Client: Which surface of the target does this nanobody cover? The target is a DUF2188 domain-containing protein from Aureimonas.

Target sequence: MADLQIVYRSPNGDDWMVERGSSNDVIAVVHQANAASGGTRTRTPVAEFLERGGGSPEAVAVRAILAE

Starting nanobody: QVQLVESGGGSVQAGGSLRLSCAASGVTDSIASMGWFRQAPGKQREFVAAIFIRRGNIYYADSVKGRFTITRDNAKNTMYLQMDSLKPEDTAVYYCNAFARTSSGTYVDYWGQGTQVTVSS

Modelled complex:
């Protein structure tokens, strides 16, 4: 089972989580949309996530986790 | 404050190689990661590669995996991007980036001025 850690929760209730692999490395970012927005869960490989965002609160939170 | 100075850009024919360098100075112990982005004419700036300092974890964009290699010389606070098997679509201005922790515990990005890489067919 994937090990998910919430790293950012938006004001409207979306969760961004990191998924860790067997070596405890972050391998993906999982976005859980709030129920009012449809509740969609989306998994993005971490390198692809980095390609999309740099300065958004969720991107900064993920990058800070990667820096630990 | 962190300052970044890029070097190593230039022109090369397809299939060739270039090595970019980025030297960091200033409050360099605040740097959490260093990386490369690029911007081709008419396109948005895109991620190329990053290295996170403490654990050494490295990430590459899919378009450069297996062709580009990021490394860092800890003693010099210098990061390198080895670019092999270059293609015309790699033509862009390449920007060095540093992601650094502020004294208030937040993070900021620092950018170099960019270096032009041109790959002709």
């Amino acid at each position: 089972m994937a090990d998910l850690q919430i790293v950012y929760r938006s004001p409207n209730g979306d969760d961004w989580m990191v998924e860790r692999g067997s070596s405890n490395d972050v391998i993906a970012v999982v976005h859980q949309a709030n129920a009012a927005s449809g509740g969609t869960r989306t998994r993005t490989p971490v390198a692809e996530f980095l390609e999309r965002g740099g300065g958004s609160p969720e991107a900064v939170a993920v990058r800070a986790i990667l820096a630990e | 404050q962190v300052q970044l100075v890029e070097s190593g850009g230039g022109s090369v024919q397809a299939g060739g190689s270039l090595r970019l360098s980025c030297a960091a100075s200033g409050v360099t112990d605040s740097i959490a990661s260093m990386g490369w982005f690029r911007q081709a004419p008419g396109k948005q700036r895109e991620f190329v590669a990053a290295i996170f300092i403490r654990r050494g974890n490295i990430y590459y964009a899919d378009s450069v995996k297996g062709r580009f290699t990021i490394t860092r010389d800890n003693a010099k606070n210098t990061m390198y991007l080895q670019m092999d098997s270059l293609k015309p679509e790699d033509t862009a201005v390449y920007y060095c980036n540093a992601f650094a922790r502020t004294s208030s515990g937040t993070y900021v990005d620092y950018w170099g001025q960019g270096t032009q890489v041109t790959v002709s067919s």

Consultant: A largely helical patch, from Val46 to Glu51 and Val60 to Glu68, where nonpolar side chains surround Arg63. Numbering is sequential along each chain, not an antibody scheme. All structures and effects here are predicted, with no binding measurements behind them.

Client: The first step is N57I/F99L. The binder's Asn57 hydrogen-bonds to the backbone of target Leu66, and Phe99 rests against Val60 and Arg63.

Consultant: The pair is predicted to destabilize the complex. Ile57 makes no lasting contact and Leu99 keeps only Arg63, so either loss could be responsible.

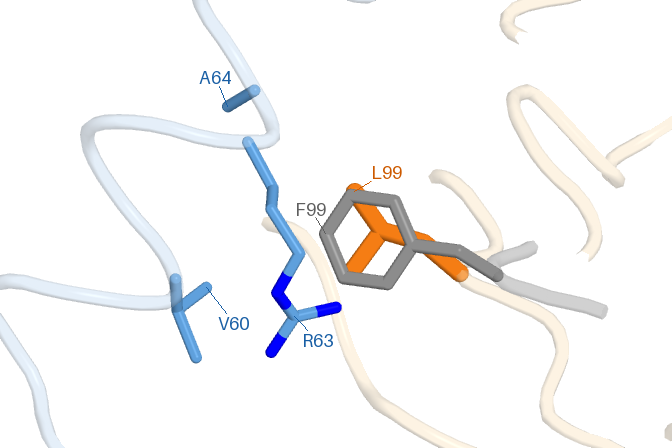
F99L beside target Val60, Arg63 and Ala64, with the old side chain gray, the new orange and the target blue. In every panel, a dashed line is a polar contact in that particular model; a bond that most other predictions lack is treated as absent in the text.

Client: And R54G/D109N? Binder Arg54 grazes target Ala67 and Glu68, while Asp109 forms a salt bridge with Arg63.

Consultant: This variant is predicted to bind worse. Binder Asn109 and Asn97 hydrogen-bond to Arg63, and Asn109 also to the target's Gly54 backbone, but neutral partners may not replace a charge pair.

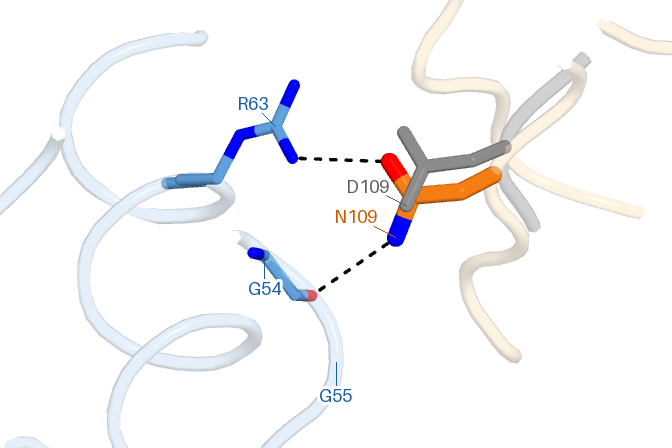
D109N with target Gly54, Gly55 and Arg63.

Client: What about A32G/S103P? Binder Ala32 just brushes target Ala67, and Ser103 has no stable contact.

Consultant: It is predicted to bind better and becomes the parent. Neither position gains contacts, but binder Tyr59 reaches target Ala47 and Tyr107 reaches Ala67, while Arg55 eases off Glu68. Altered loop shape may explain it, though neither mutation can be credited alone.

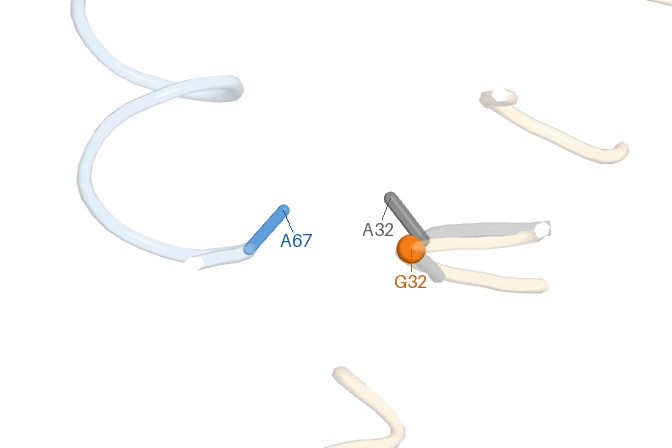
A32G near target Ala67.

Client: Next is Y107V/D109A. Binder Tyr107 now lies along target Ala64, Ala67 and Glu68, hydrogen-bonding to the last; Asp109 pairs with Arg63.

Consultant: Binding is predicted to be far worse, with no reliable placement of the nanobody. Losing both ring and charge probably leaves CDR3 little grip.

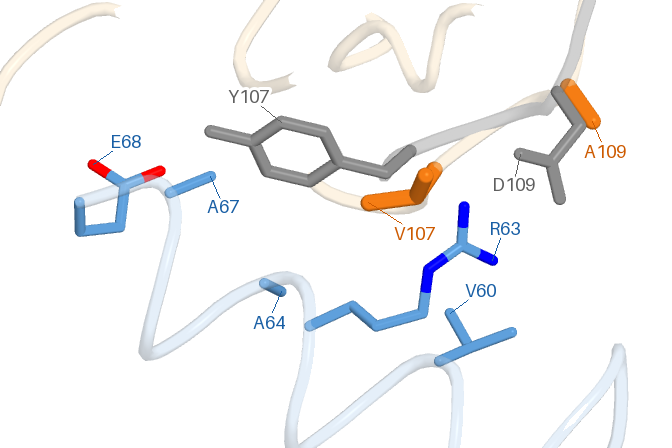
Y107V/D109A laid onto the parent's pose, with target Val60, Arg63, Ala64, Ala67 and Glu68.

Client: Suppose those same two residues, with the same contacts, undergo Y107R/D109T?

Consultant: That is predicted to destabilize the complex severely, again leaving the pose uncertain. Arginine could in principle pair with target Glu68, but apparently cannot make up for the ring and salt bridge.

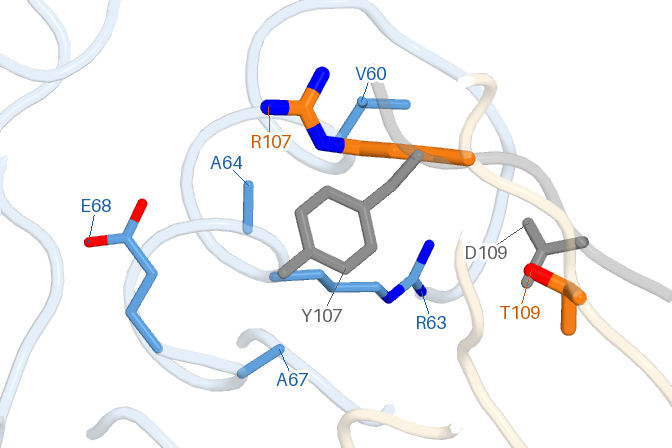
Y107R/D109T with target Val60, Arg63, Ala64, Ala67 and Glu68.

Client: How about F52A/F99L? Binder Phe52 covers target Arg63, Leu66 and Ala67; Phe99 covers Val60, Arg63 and Ala64.

Consultant: The variant is predicted to bind much worse, and no convincing arrangement emerges. Shrinking both rings probably strips the nonpolar cover around Arg63.

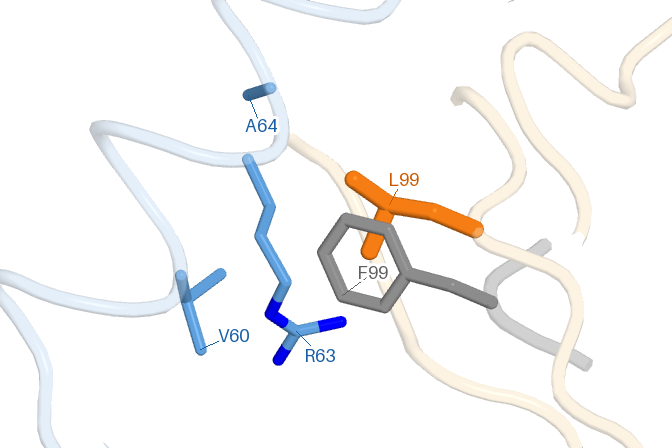
F99L against target Val60, Arg63 and Ala64.

Client: And N97L/F99Q? Binder Asn97 skims target Arg63, beside Phe99's patch from Val60 to Ala64.

Consultant: Strong destabilization is predicted. The nanobody shifts, Leu97 finds no steady partner, Gln99 retains only Arg63, and binder Tyr59 leaves target Ala47. A polar amide likely suits that patch poorly.

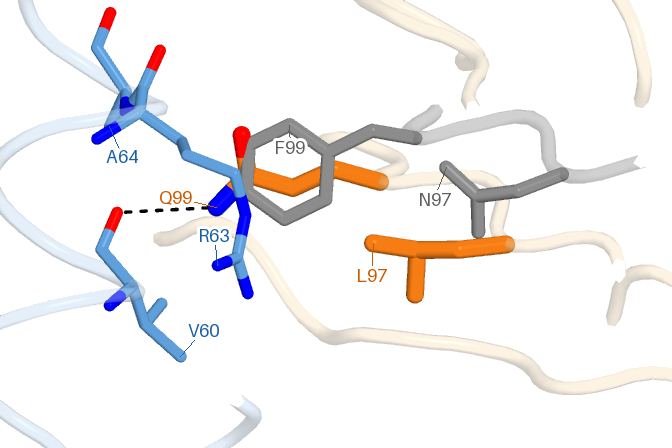
F99Q and N97L near target Val60, Arg63 and Ala64.

Client: What of F52G/R101V? Binder Phe52 sits over target Arg63, Leu66 and Ala67, whereas Arg101 hardly reaches Glu68.

Consultant: Together they are predicted to bind far worse, without a dependable pose. The missing ring is the likelier cause, since it had more contact to lose.

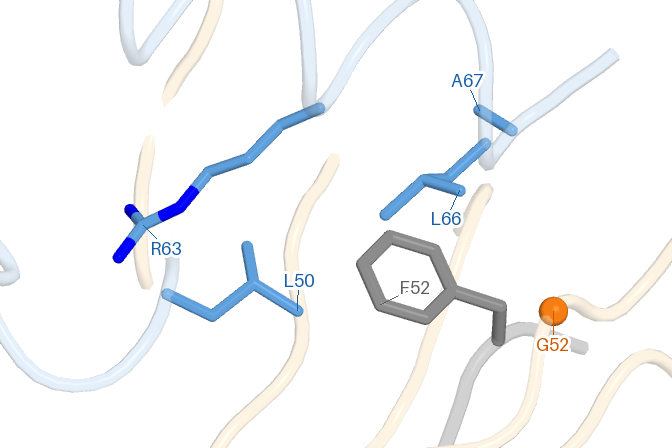
F52G with target Leu50, Arg63, Leu66 and Ala67.

Client: Then G32H/R55I. Binder Gly32 lightly touches target Ala67, and Arg55 lightly touches Glu68.

Consultant: These are predicted to destabilize the complex greatly, and its geometry becomes uncertain. Such faint contacts do not explain the result.

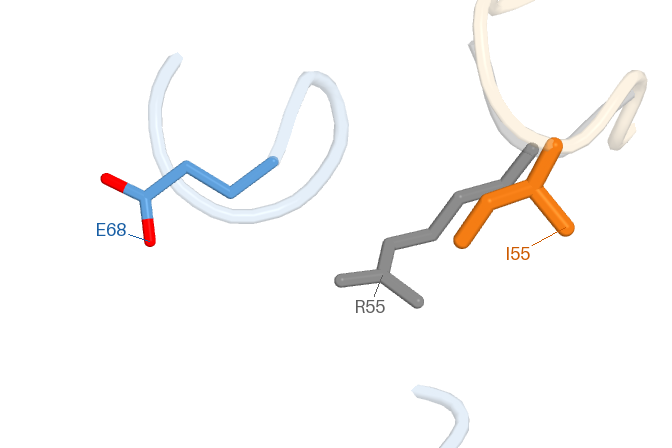
R55I near target Glu68.

Client: What does G32A/F99L do? Binder Gly32 borders target Ala67, and Phe99 spans Val60, Arg63 and Ala64.

Consultant: It is predicted to bind much worse. Ala32 still grazes Ala67, but Leu99 holds only Arg63, and binder Tyr107 loses Ala67. Leucine seems too small for this patch, although the restored alanine may contribute.

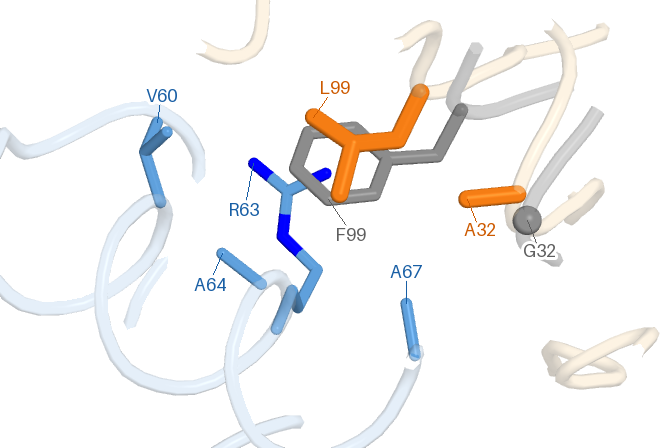
F99L and G32A with target Val60, Arg63, Ala64 and Ala67.

Client: And R54L/N97D? Binder Arg54 now hydrogen-bonds to the backbone of target Glu68; Asn97 is at the edge of Arg63.

Consultant: Predicted binding is essentially unchanged, so the parent stays. Asp97 forms a salt bridge with Arg63, Leu54 leans on Glu68, and binder Arg55 takes over the backbone bond. Gains and losses may cancel.

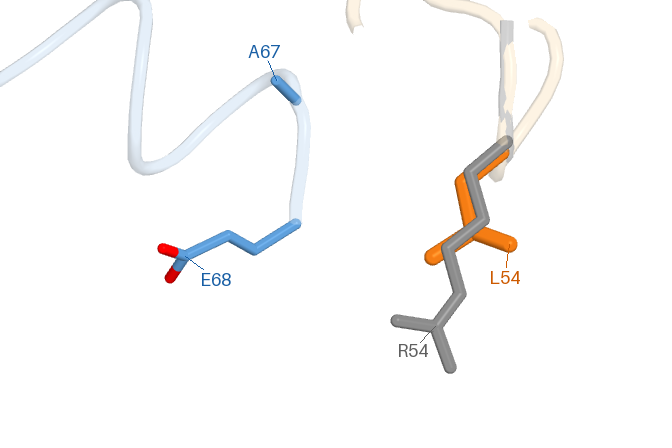
R54L beside target Ala67 and Glu68.

Client: Consider F99R/R101K. Binder Phe99 contacts target Val60, Arg63 and Ala64, and Arg101 brushes Glu68.

Consultant: The complex is predicted to be heavily destabilized, with no trustworthy pose. Arg99 would put a positive charge beside Arg63, plausibly more disruptive than the conservative lysine swap.

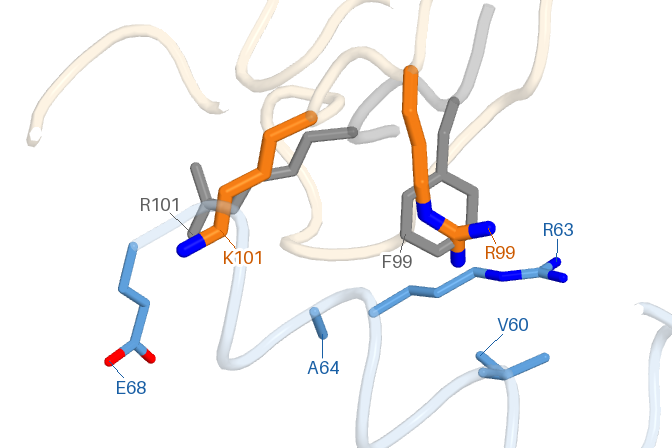
F99R/R101K with target Val60, Arg63, Ala64 and Glu68.

Client: What about Y59R/N97D? Binder Tyr59 nestles against target Val46, Ala47 and Leu50, and Asn97 skims Arg63.

Consultant: This one is predicted to bind far worse. Asp97 again pairs with Arg63, but Arg59 trades the nonpolar patch for a bond to the target's Val26 backbone. Binder Phe52 loses Arg63, and Arg55 nears the like-charged target Arg20. Since N97D was tolerated alongside R54L, suspicion falls on Y59R.

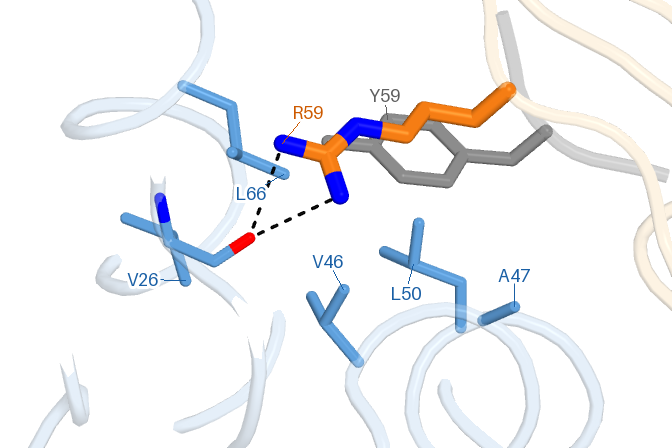
Y59R with target Val26, Val46, Ala47, Leu50 and Leu66.

Client: And R54D/Y107E? Binder Arg54 bonds to target Glu68's backbone, and Tyr107 runs along Ala64, Ala67 and Glu68.

Consultant: The prediction is worse binding. Asp54 merely grazes Ala67, and Glu107 touches Val60 and Ala64 but loses Ala67 and Glu68. Two new acids near the acidic Glu68 are probably unwelcome.

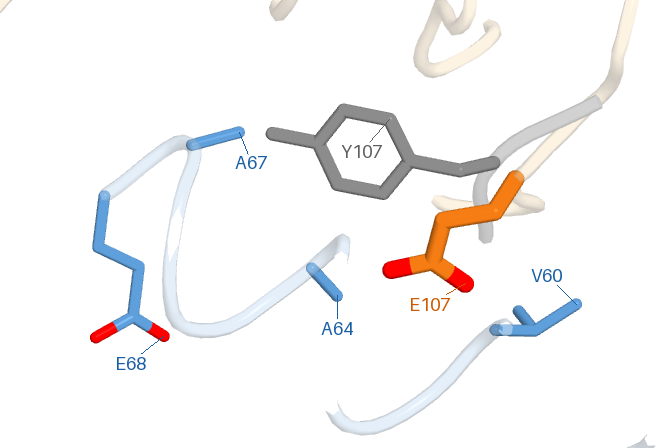
Y107E with target Val60, Ala64, Ala67 and Glu68.

Client: How does S33A/F52Y fare? Binder Ser33 has no persistent contact; Phe52 covers target Arg63, Leu66 and Ala67.

Consultant: The pair is predicted to stabilize the complex and becomes the parent. Tyr52 keeps the same three partners and Ala33 gains none, so the contacts leave the improvement unexplained.

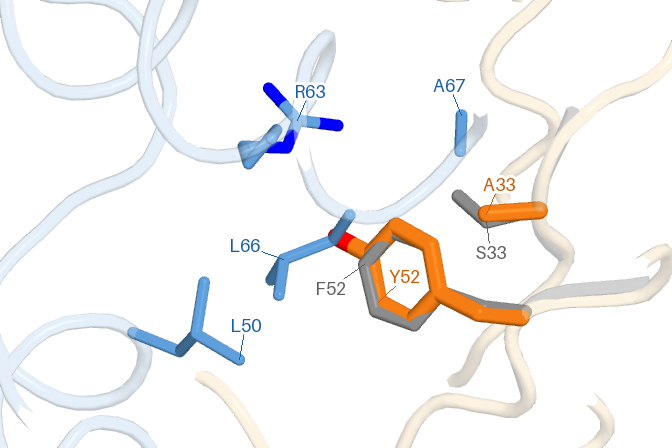
F52Y and S33A near target Leu50, Arg63, Leu66 and Ala67.

Client: What about G32R/R54P? Binder Gly32 grazes target Ala67, and Arg54 bonds to Glu68's backbone.

Consultant: It is predicted to bind worse. Arg32 and Pro54 both press against Ala67, and Pro54 also meets Glu68, but the hydrogen bond disappears and binder Tyr107 loses Ala67. The new residues may crowd it out.

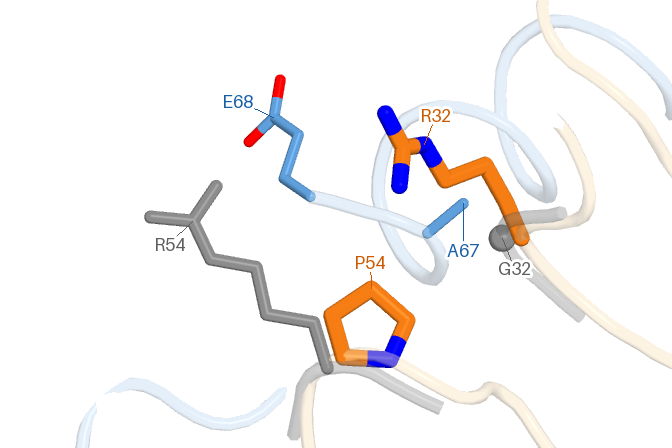
R54P and G32R beside target Ala67 and Glu68.

Client: Which design comes out best?

Consultant: The one carrying A32G/S33A/F52Y/S103P. It is predicted to bind far better than the start, with a confidently modelled interface.

Final nanobody: QVQLVESGGGSVQAGGSLRLSCAASGVTDSIGAMGWFRQAPGKQREFVAAIYIRRGNIYYADSVKGRFTITRDNAKNTMYLQMDSLKPEDTAVYYCNAFARTPSGTYVDYWGQGTQVTVSS

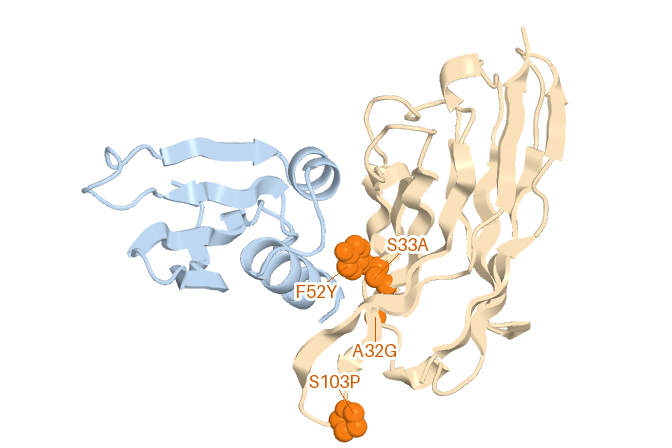
The final complex, target pale blue and binder pale orange, with side chains that differ from the start as orange spheres.

Client: So what does this target want from a binder?

Consultant: The predictions favor aromatic rings over its helices: binder Tyr59 on target Val46, Ala47, Leu50 and Leu66; Tyr52 on Arg63, Leu66 and Ala67; Phe99 on Val60 and Arg63; and Tyr107 on Ala64, Ala67 and Glu68. Framework Phe47, unchanged throughout, covers target Leu50 and Glu51.

They also favor an acid at binder position 109 to pair with target Arg63, a hydrogen-bond donor such as Arg54 for the Glu68 backbone, and glycine at binder position 32. Avoid replacing the rings with smaller or charged side chains, adding bulk at position 32, or placing acids near target Glu68. Every step changes two residues, so these preferences remain inferences.